Client: What surface of the target does this binder cover? The target is a 4Fe-4S dicluster domain-containing protein from Roseobacter, possibly just one domain of it, and the binder is a 66-residue miniprotein.

Target: MTLVITSACIDVKDGICTTSCPVDCIYEGESMYYIHPTECIECGMCESICPVDAIRYDDEVGEEEQAFVALNDAAFRDADGRMAEPGGWKKGDAPVKDPPDLLGLVQPKTSAVG

Starting binder: GIYMEEFRRDKYGNLWEIRTYEINNRYFREVLDLSRGRVVVPRVRLSKSMFRRIIRRLRRRYGLRQ

Folding the sequences together gives this model.
């Protein structure tokens, strides 16, 4: 069980959640932040502080956001499926690359024109 | 007021305590590094709605009722 960052974080990237993580398992990515699923200790501090309510426990993610459970994992895997063990995020680290499947979830939607 | 605690181990075996509680109609969550005896991140003040969400989750997961 882990915490998961969902779509509400995209383009917000406020980053306050990183200040609440006691093990520094929340990593800045290109489009959003990602939570490392095996470094996370499930303390929930990041859920408590997120101003846009983007962070959920993986078993509490709504059906519409379920793909983000896999995306937070995929952000830390190489092409061979091996999990990276970066050992904690610090400000200034190179952004984690967005997983390929993120583009399919955040492609521009047709807007209603007023 | 209500006081709930949880315990976690990180991948290195360190023990962490998570506290969620109410004092004088204010709501807080904090995490303590019990293995190293220190606090590494500030306590967070919670909205009432977030506090209720957390307490409901803990009751569901640990079989506690109030």
């Amino acid at each position: 069980m882990t915490l998961v960052i969902t779509s509400a974080c995209i383009d917000v990237k406020d980053g306050i959640c990183t200040t609440s993580c006691p093990v520094d398992c929340i990593y800045e990515g290109e489009s959003m932040y990602y939570i490392h699923p095996t470094e996370c200790i499930e303390c929930g501090m990041c859920e408590s502080i997120c101003p846009v309510d983007a962070i959920r426990y993986d078993d509490e993610v709504g059906e519409e956001e379920q793909a983000f459970v896999a995306l937070n994992d995929a952000a830390f895997r190489d092409a061979d499926g091996r999990m990276a063990e970066p050992g904690g995020w610090k400000k200034g680290d190179a952004p984690v690359k967005d997983p390929p499947d993120l583009l399919g979830l955040v492609q521009p939607k047709t807007s209603a024109v007023g | 007021g209500i006081y709930m605690e949880e315990f976690r181990r990180d991948k290195y075996g360190n023990l962490w305590e998570i506290r969620t509680y109410e004092i004088n109609n204010r709501y807080f969550r904090e995490v303590l590094d019990l293995s190293r005896g220190r606090v590494v991140v500030p306590r967070v003040r919670l909205s009432k709605s977030m506090f209720r969400r957390i307490i409901r989750r803990l009751r569901r997961r640990y079989g506690l009722r109030q």

Consultant: The binder's strands lie over target loops carrying P22, V23 and I41 through G44, and reach M45 in the adjoining helix. The binder's own helix faces the target's E47, S48, D53, Y57, D59 and E60. All structures and binding effects here are computed by a model, not measured.

Client: Binder R29, on the third strand, hydrogen-bonds to the backbone of target C43 and rests against M45. Does R29L make the binder stickier?

Consultant: No, it is predicted to be far less sticky, and the model cannot place the mutant reliably. Leucine has no side-chain hydrogen-bond donor, which may matter, but the new contacts are unknown.

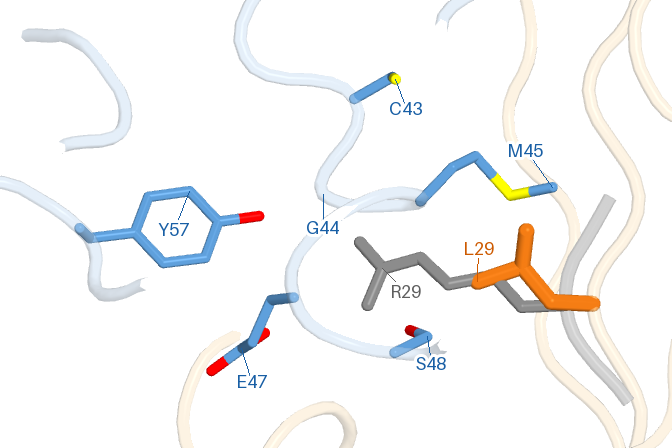
R29L overlaid on the earlier pose near target C43, G44 and M45, with the old side chain gray, the new one orange and target residues blue. Each close-up shows one of several predicted models, with close polar atoms joined by dashes; the text follows the consensus of the predictions, so the two can differ.

Client: Binder V31, on the same strand, sits against target P22 and M45. With V31I, should we expect improvement?

Consultant: No, expect no meaningful change. Isoleucine adds target C43, and binder R29 gains polar contacts, but binder W16, V40 and V41 lose some packing. The gains and losses may cancel. The starting design remains the running best.

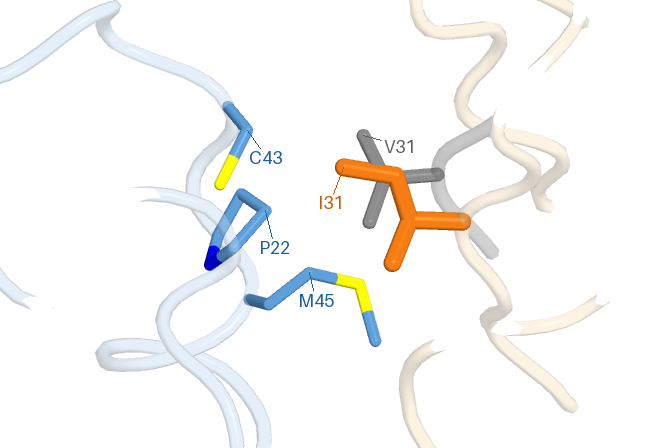
V31I with target P22, C43 and M45.

Client: Binder D10, on the first strand, only grazes target I41. Is binding lost with D10A?

Consultant: Yes, predicted binding declines. Alanine makes no lasting contact, and binder R8 loses its backbone hydrogen bonds to target I41 and E42 and its packing on I41. New contacts from binder R9 and K11 apparently don't compensate.

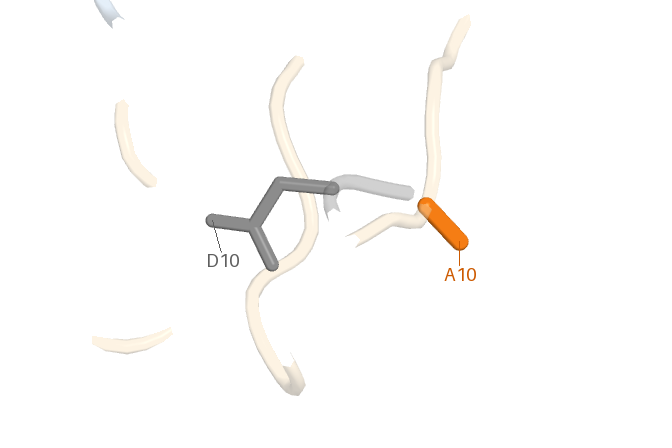
D10A, with the old binder overlaid on the new pose and no target residue close enough to draw.

Client: Does binding rise if that same aspartate becomes glutamate, D10E?

Consultant: No, it falls in the model. Glutamate finds no stable partner, and the same R8 contacts disappear. Since keeping the charge isn't enough, the shorter aspartate probably helps position this part of the binder.

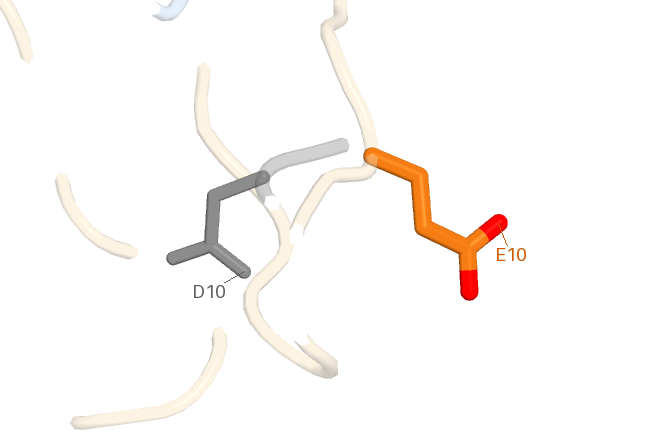
D10E, with the old binder overlaid on the new pose and no target residue near enough to show.

Client: Binder V44, in a loop, leans on target M45. Does V44G raise, lower or preserve binding?

Consultant: The prediction is that it lowers it. Glycine loses the contact, although binder V41 picks up M45 and binder V31 picks up C43. Without a side chain, the loop may be too flexible.

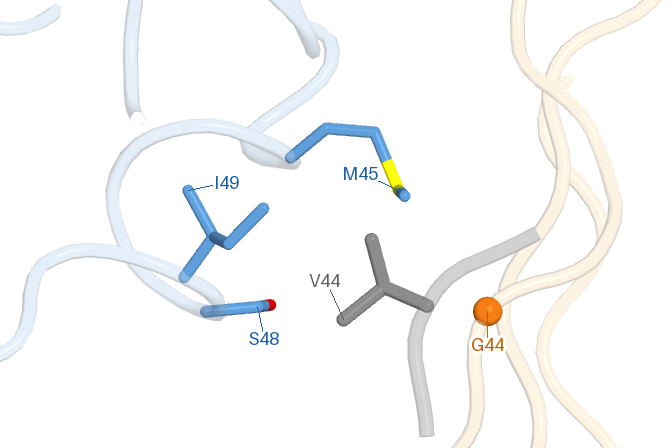
V44G with target M45, S48 and I49.

Client: Back to binder V31, against target P22 and M45. Would V31L be stickier?

Consultant: Yes, stickier, by the model's account. Leucine keeps both partners, while binder R29 trades the backbone of target C43 for that of G44 and adds a hydrogen bond to S48. Binder W16 loses target V23, and V40 loses P22. Leucine branches farther from the backbone than valine or isoleucine, which may fit this nonpolar patch better. V31L becomes the running best.

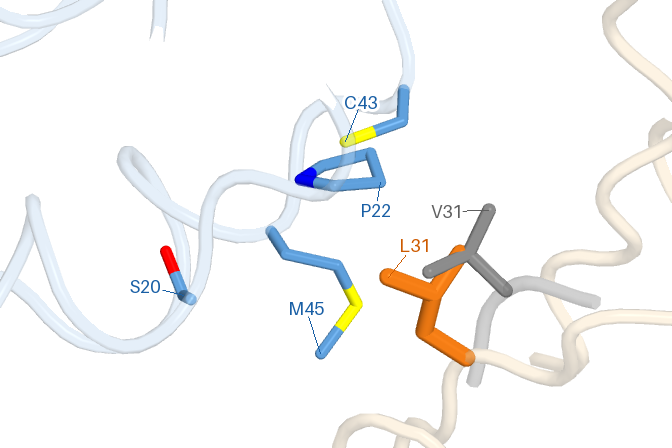
V31L with target S20, P22, C43 and M45.

Client: Binder R29 now bonds to target G44 and S48 and lies on M45. Should we expect R29Y to improve things?

Consultant: No, expect a steep decline. Tyrosine hydrogen-bonds to the target's C43 backbone and covers C43, G44 and M45, but the bonds to G44 and S48 are gone. Taken with leucine, this suggests that the site needs arginine's reach, charge and hydrogen-bond donors more than bulk.

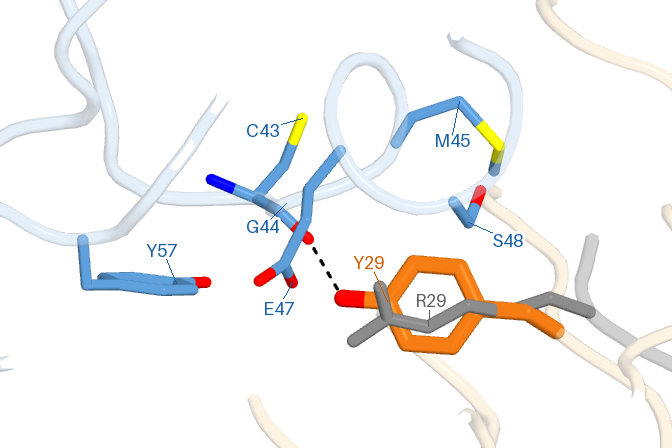
R29Y with target C43, G44, M45 and S48.

Client: Binder R53, in the helix, forms salt bridges with target E47 and D53, close to the target's positive R56. Is binding lost with R53I?

Consultant: Yes, computed binding drops sharply. Isoleucine holds on to nothing on the target. Losing both salt bridges probably outweighs any relief from repulsion by R56.

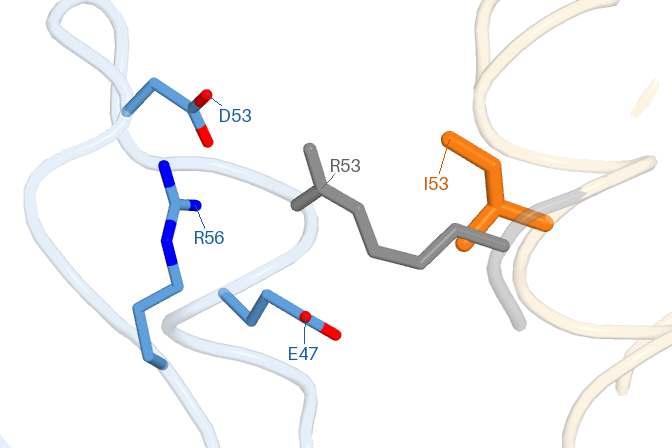
R53I with target E47, D53 and R56.

Client: And does binding rise with R53K, at that same bridge between target E47 and D53?

Consultant: No, it is predicted to fall, though less than with isoleucine. Lysine keeps E47, loses D53 and remains near R56. Arginine's broad guanidinium group seems better able to engage both acids at once.

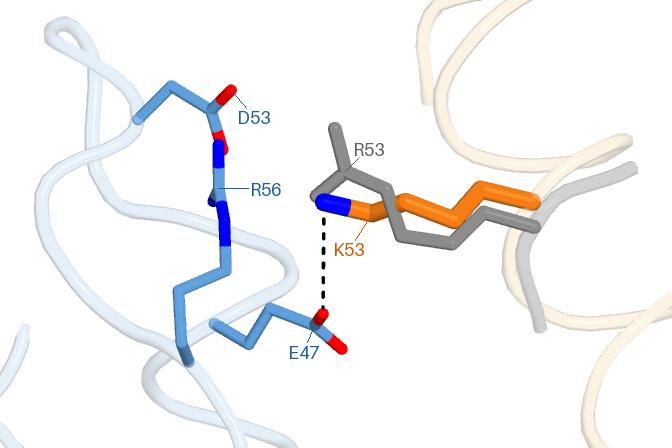
R53K with target E47, D53 and R56.

Client: Binder L46, in a loop, just brushes target S48. Does L46E raise, lower or preserve binding?

Consultant: It lowers it greatly in the model. Glutamate still only brushes S48, but the binder shifts. Its R57 loses a salt bridge to target E60, and its R8 and M50 lose packing on E42 and E47. A negative charge may be unwelcome near this acidic surface, or the loop may need a nonpolar residue.

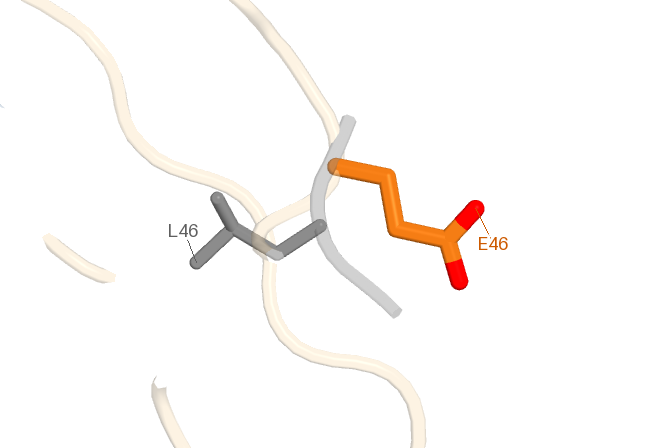
L46E, with the old binder overlaid on the new pose and no target residue within drawing range.

Client: Binder R60, farther along the helix, has a salt bridge to target E60. Does R60Q make it stickier?

Consultant: No, it is predicted to be about equally sticky. Glutamine gives up the bridge and gains nothing steady. Binder R57 also pairs with E60, perhaps making R60 dispensable. The running best still carries only V31L.

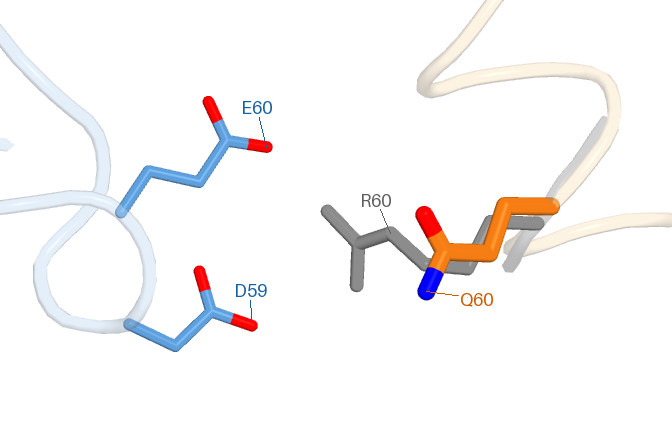
R60Q with target D59 and E60.

Client: Binder E30, on the third strand, hardly reaches target M45. Should E30V bring an improvement?

Consultant: No, expect essentially no change. Valine is just as marginal a contact. Neighbouring side chains on a strand point opposite ways, so this one probably faces away from the surface that binder R29 and L31 use.

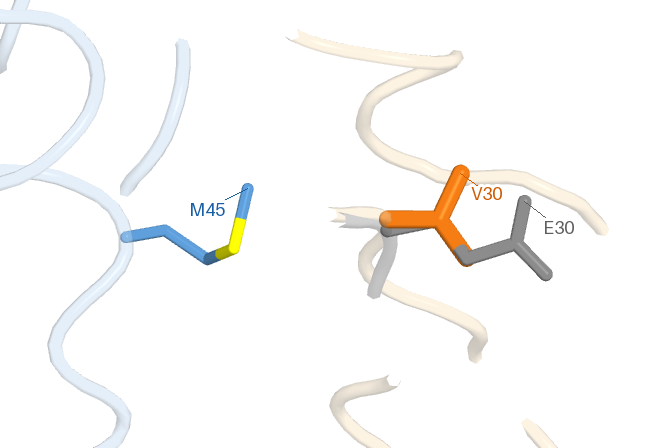
E30V with target M45.

Client: Binder R57, in the helix, pairs with target E47 and E60 and packs against Y57 and E60. Is binding lost with R57Q?

Consultant: Yes, modelled binding declines. Glutamine keeps only the packing on E60, and binder M50 loses touch with E47. A shorter, neutral side chain presumably cannot tie the two acids together.

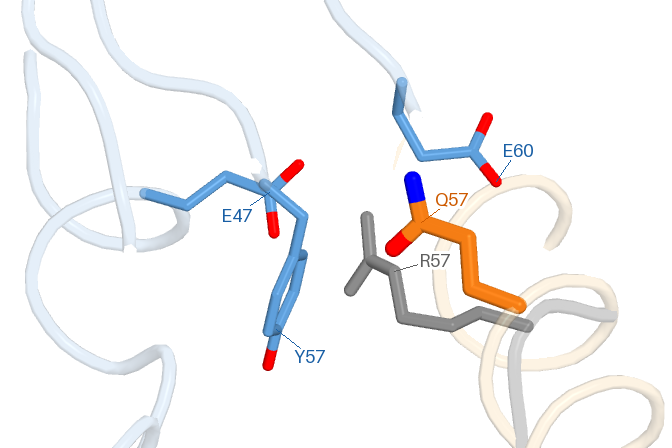
R57Q with target E47, Y57 and E60.

Client: In the running best, binder R61 rests on target M1 and Y57. Does binding rise with R61Y?

Consultant: No, it stays flat in the prediction. Tyrosine keeps M1 and loses Y57, suggesting that this end of the helix is fairly tolerant. The mutation is not kept.

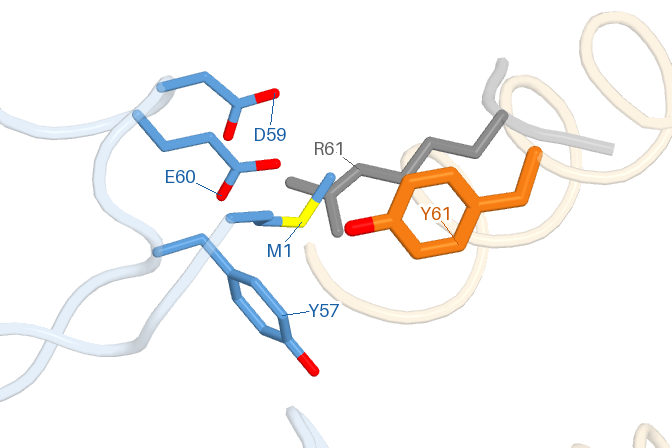
R61Y with target M1, Y57, D59 and E60.

Client: Binder V44 now only skims target M45 and S48. Does V44T raise, lower or preserve binding?

Consultant: It raises predicted binding. Threonine has no consistent target contact, so the contacts don't explain the gain. It keeps the branched shape that glycine lacks, possibly supporting the loop, and its hydroxyl may suit an exposed position. V44T joins V31L in the running best.

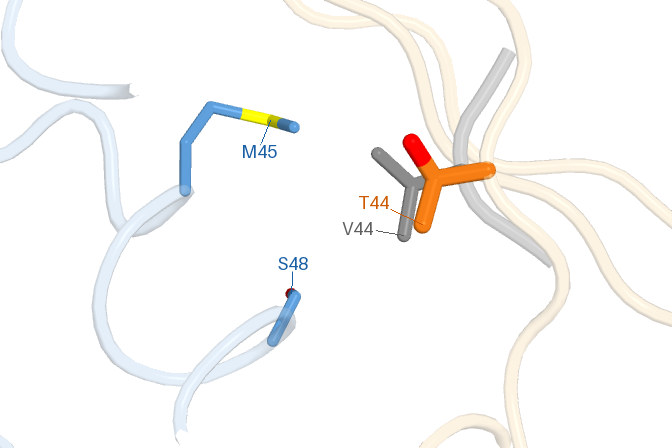
V44T with target M45 and S48.

Client: Returning to binder L46 and its faint contact with target S48, is L46V stickier?

Consultant: No, the model finds it about as sticky. Valine makes the same faint contact. Set beside glutamate, this suggests that staying nonpolar or uncharged matters more than exact size. Leucine stays.

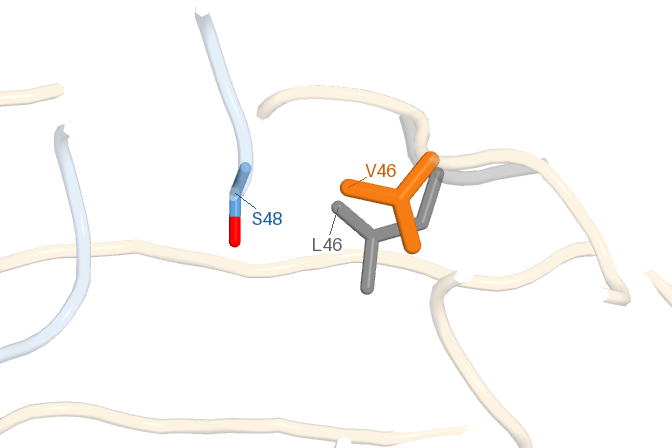
L46V with target S48.

Client: Binder W16, on the second strand, lies against target P22 and I41. If we introduce W16Y, should we expect improvement?

Consultant: Yes, improvement is expected. Tyrosine keeps both partners, and binder V40 regains its packing on P22. The smaller ring may let the sheet settle more closely around the proline. W16Y enters the running best.

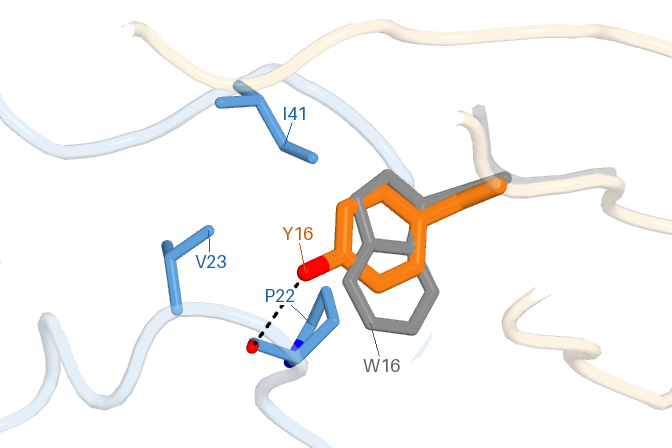
W16Y with target P22, V23 and I41.

Client: Which design is best overall?

Consultant: The one combining V31L, V44T and W16Y. It is predicted to bind far better than the start, and the model is confident in its interface.

Final binder: GIYMEEFRRDKYGNLYEIRTYEINNRYFRELLDLSRGRVVVPRTRLSKSMFRRIIRRLRRRYGLRQ

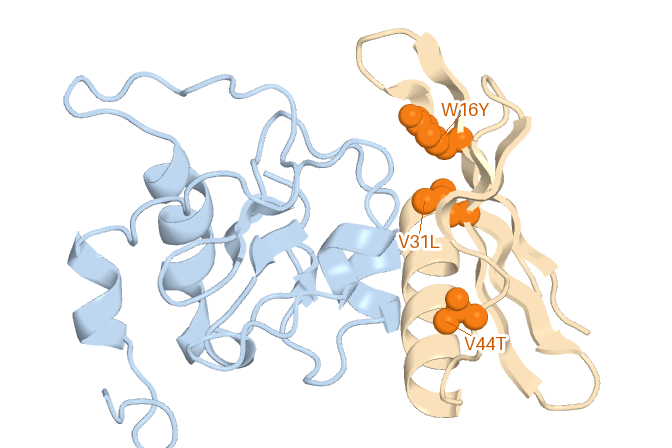
The final complex, with the target pale blue, the binder pale orange and the side chains changed by V31L, V44T and W16Y as orange spheres.

Client: So what does this target want from a binder?

Consultant: The predictions favor well-fitted packing alongside precisely placed arginines. Over target P22, I41 and M45, they prefer tyrosine at binder position 16 and leucine at 31. Binder I18, V40, V41 and M50 add packing, though they are untested here.

They favor arginine at binder 29 for target G44 and S48, at 53 for E47 and D53, and at 57 for E47 and E60. Away from the main contacts, they favor binder D10, which seems to keep R8 on the target's I41 and E42 backbone, threonine at 44, and leucine or valine at 46. Binder positions 30, 60 and 61 each tolerate the substitution tried.

The predictions argue against replacing those three central arginines, even with lysine at 53, and against alanine or glutamate at 10, glycine at 44 and glutamate at 46.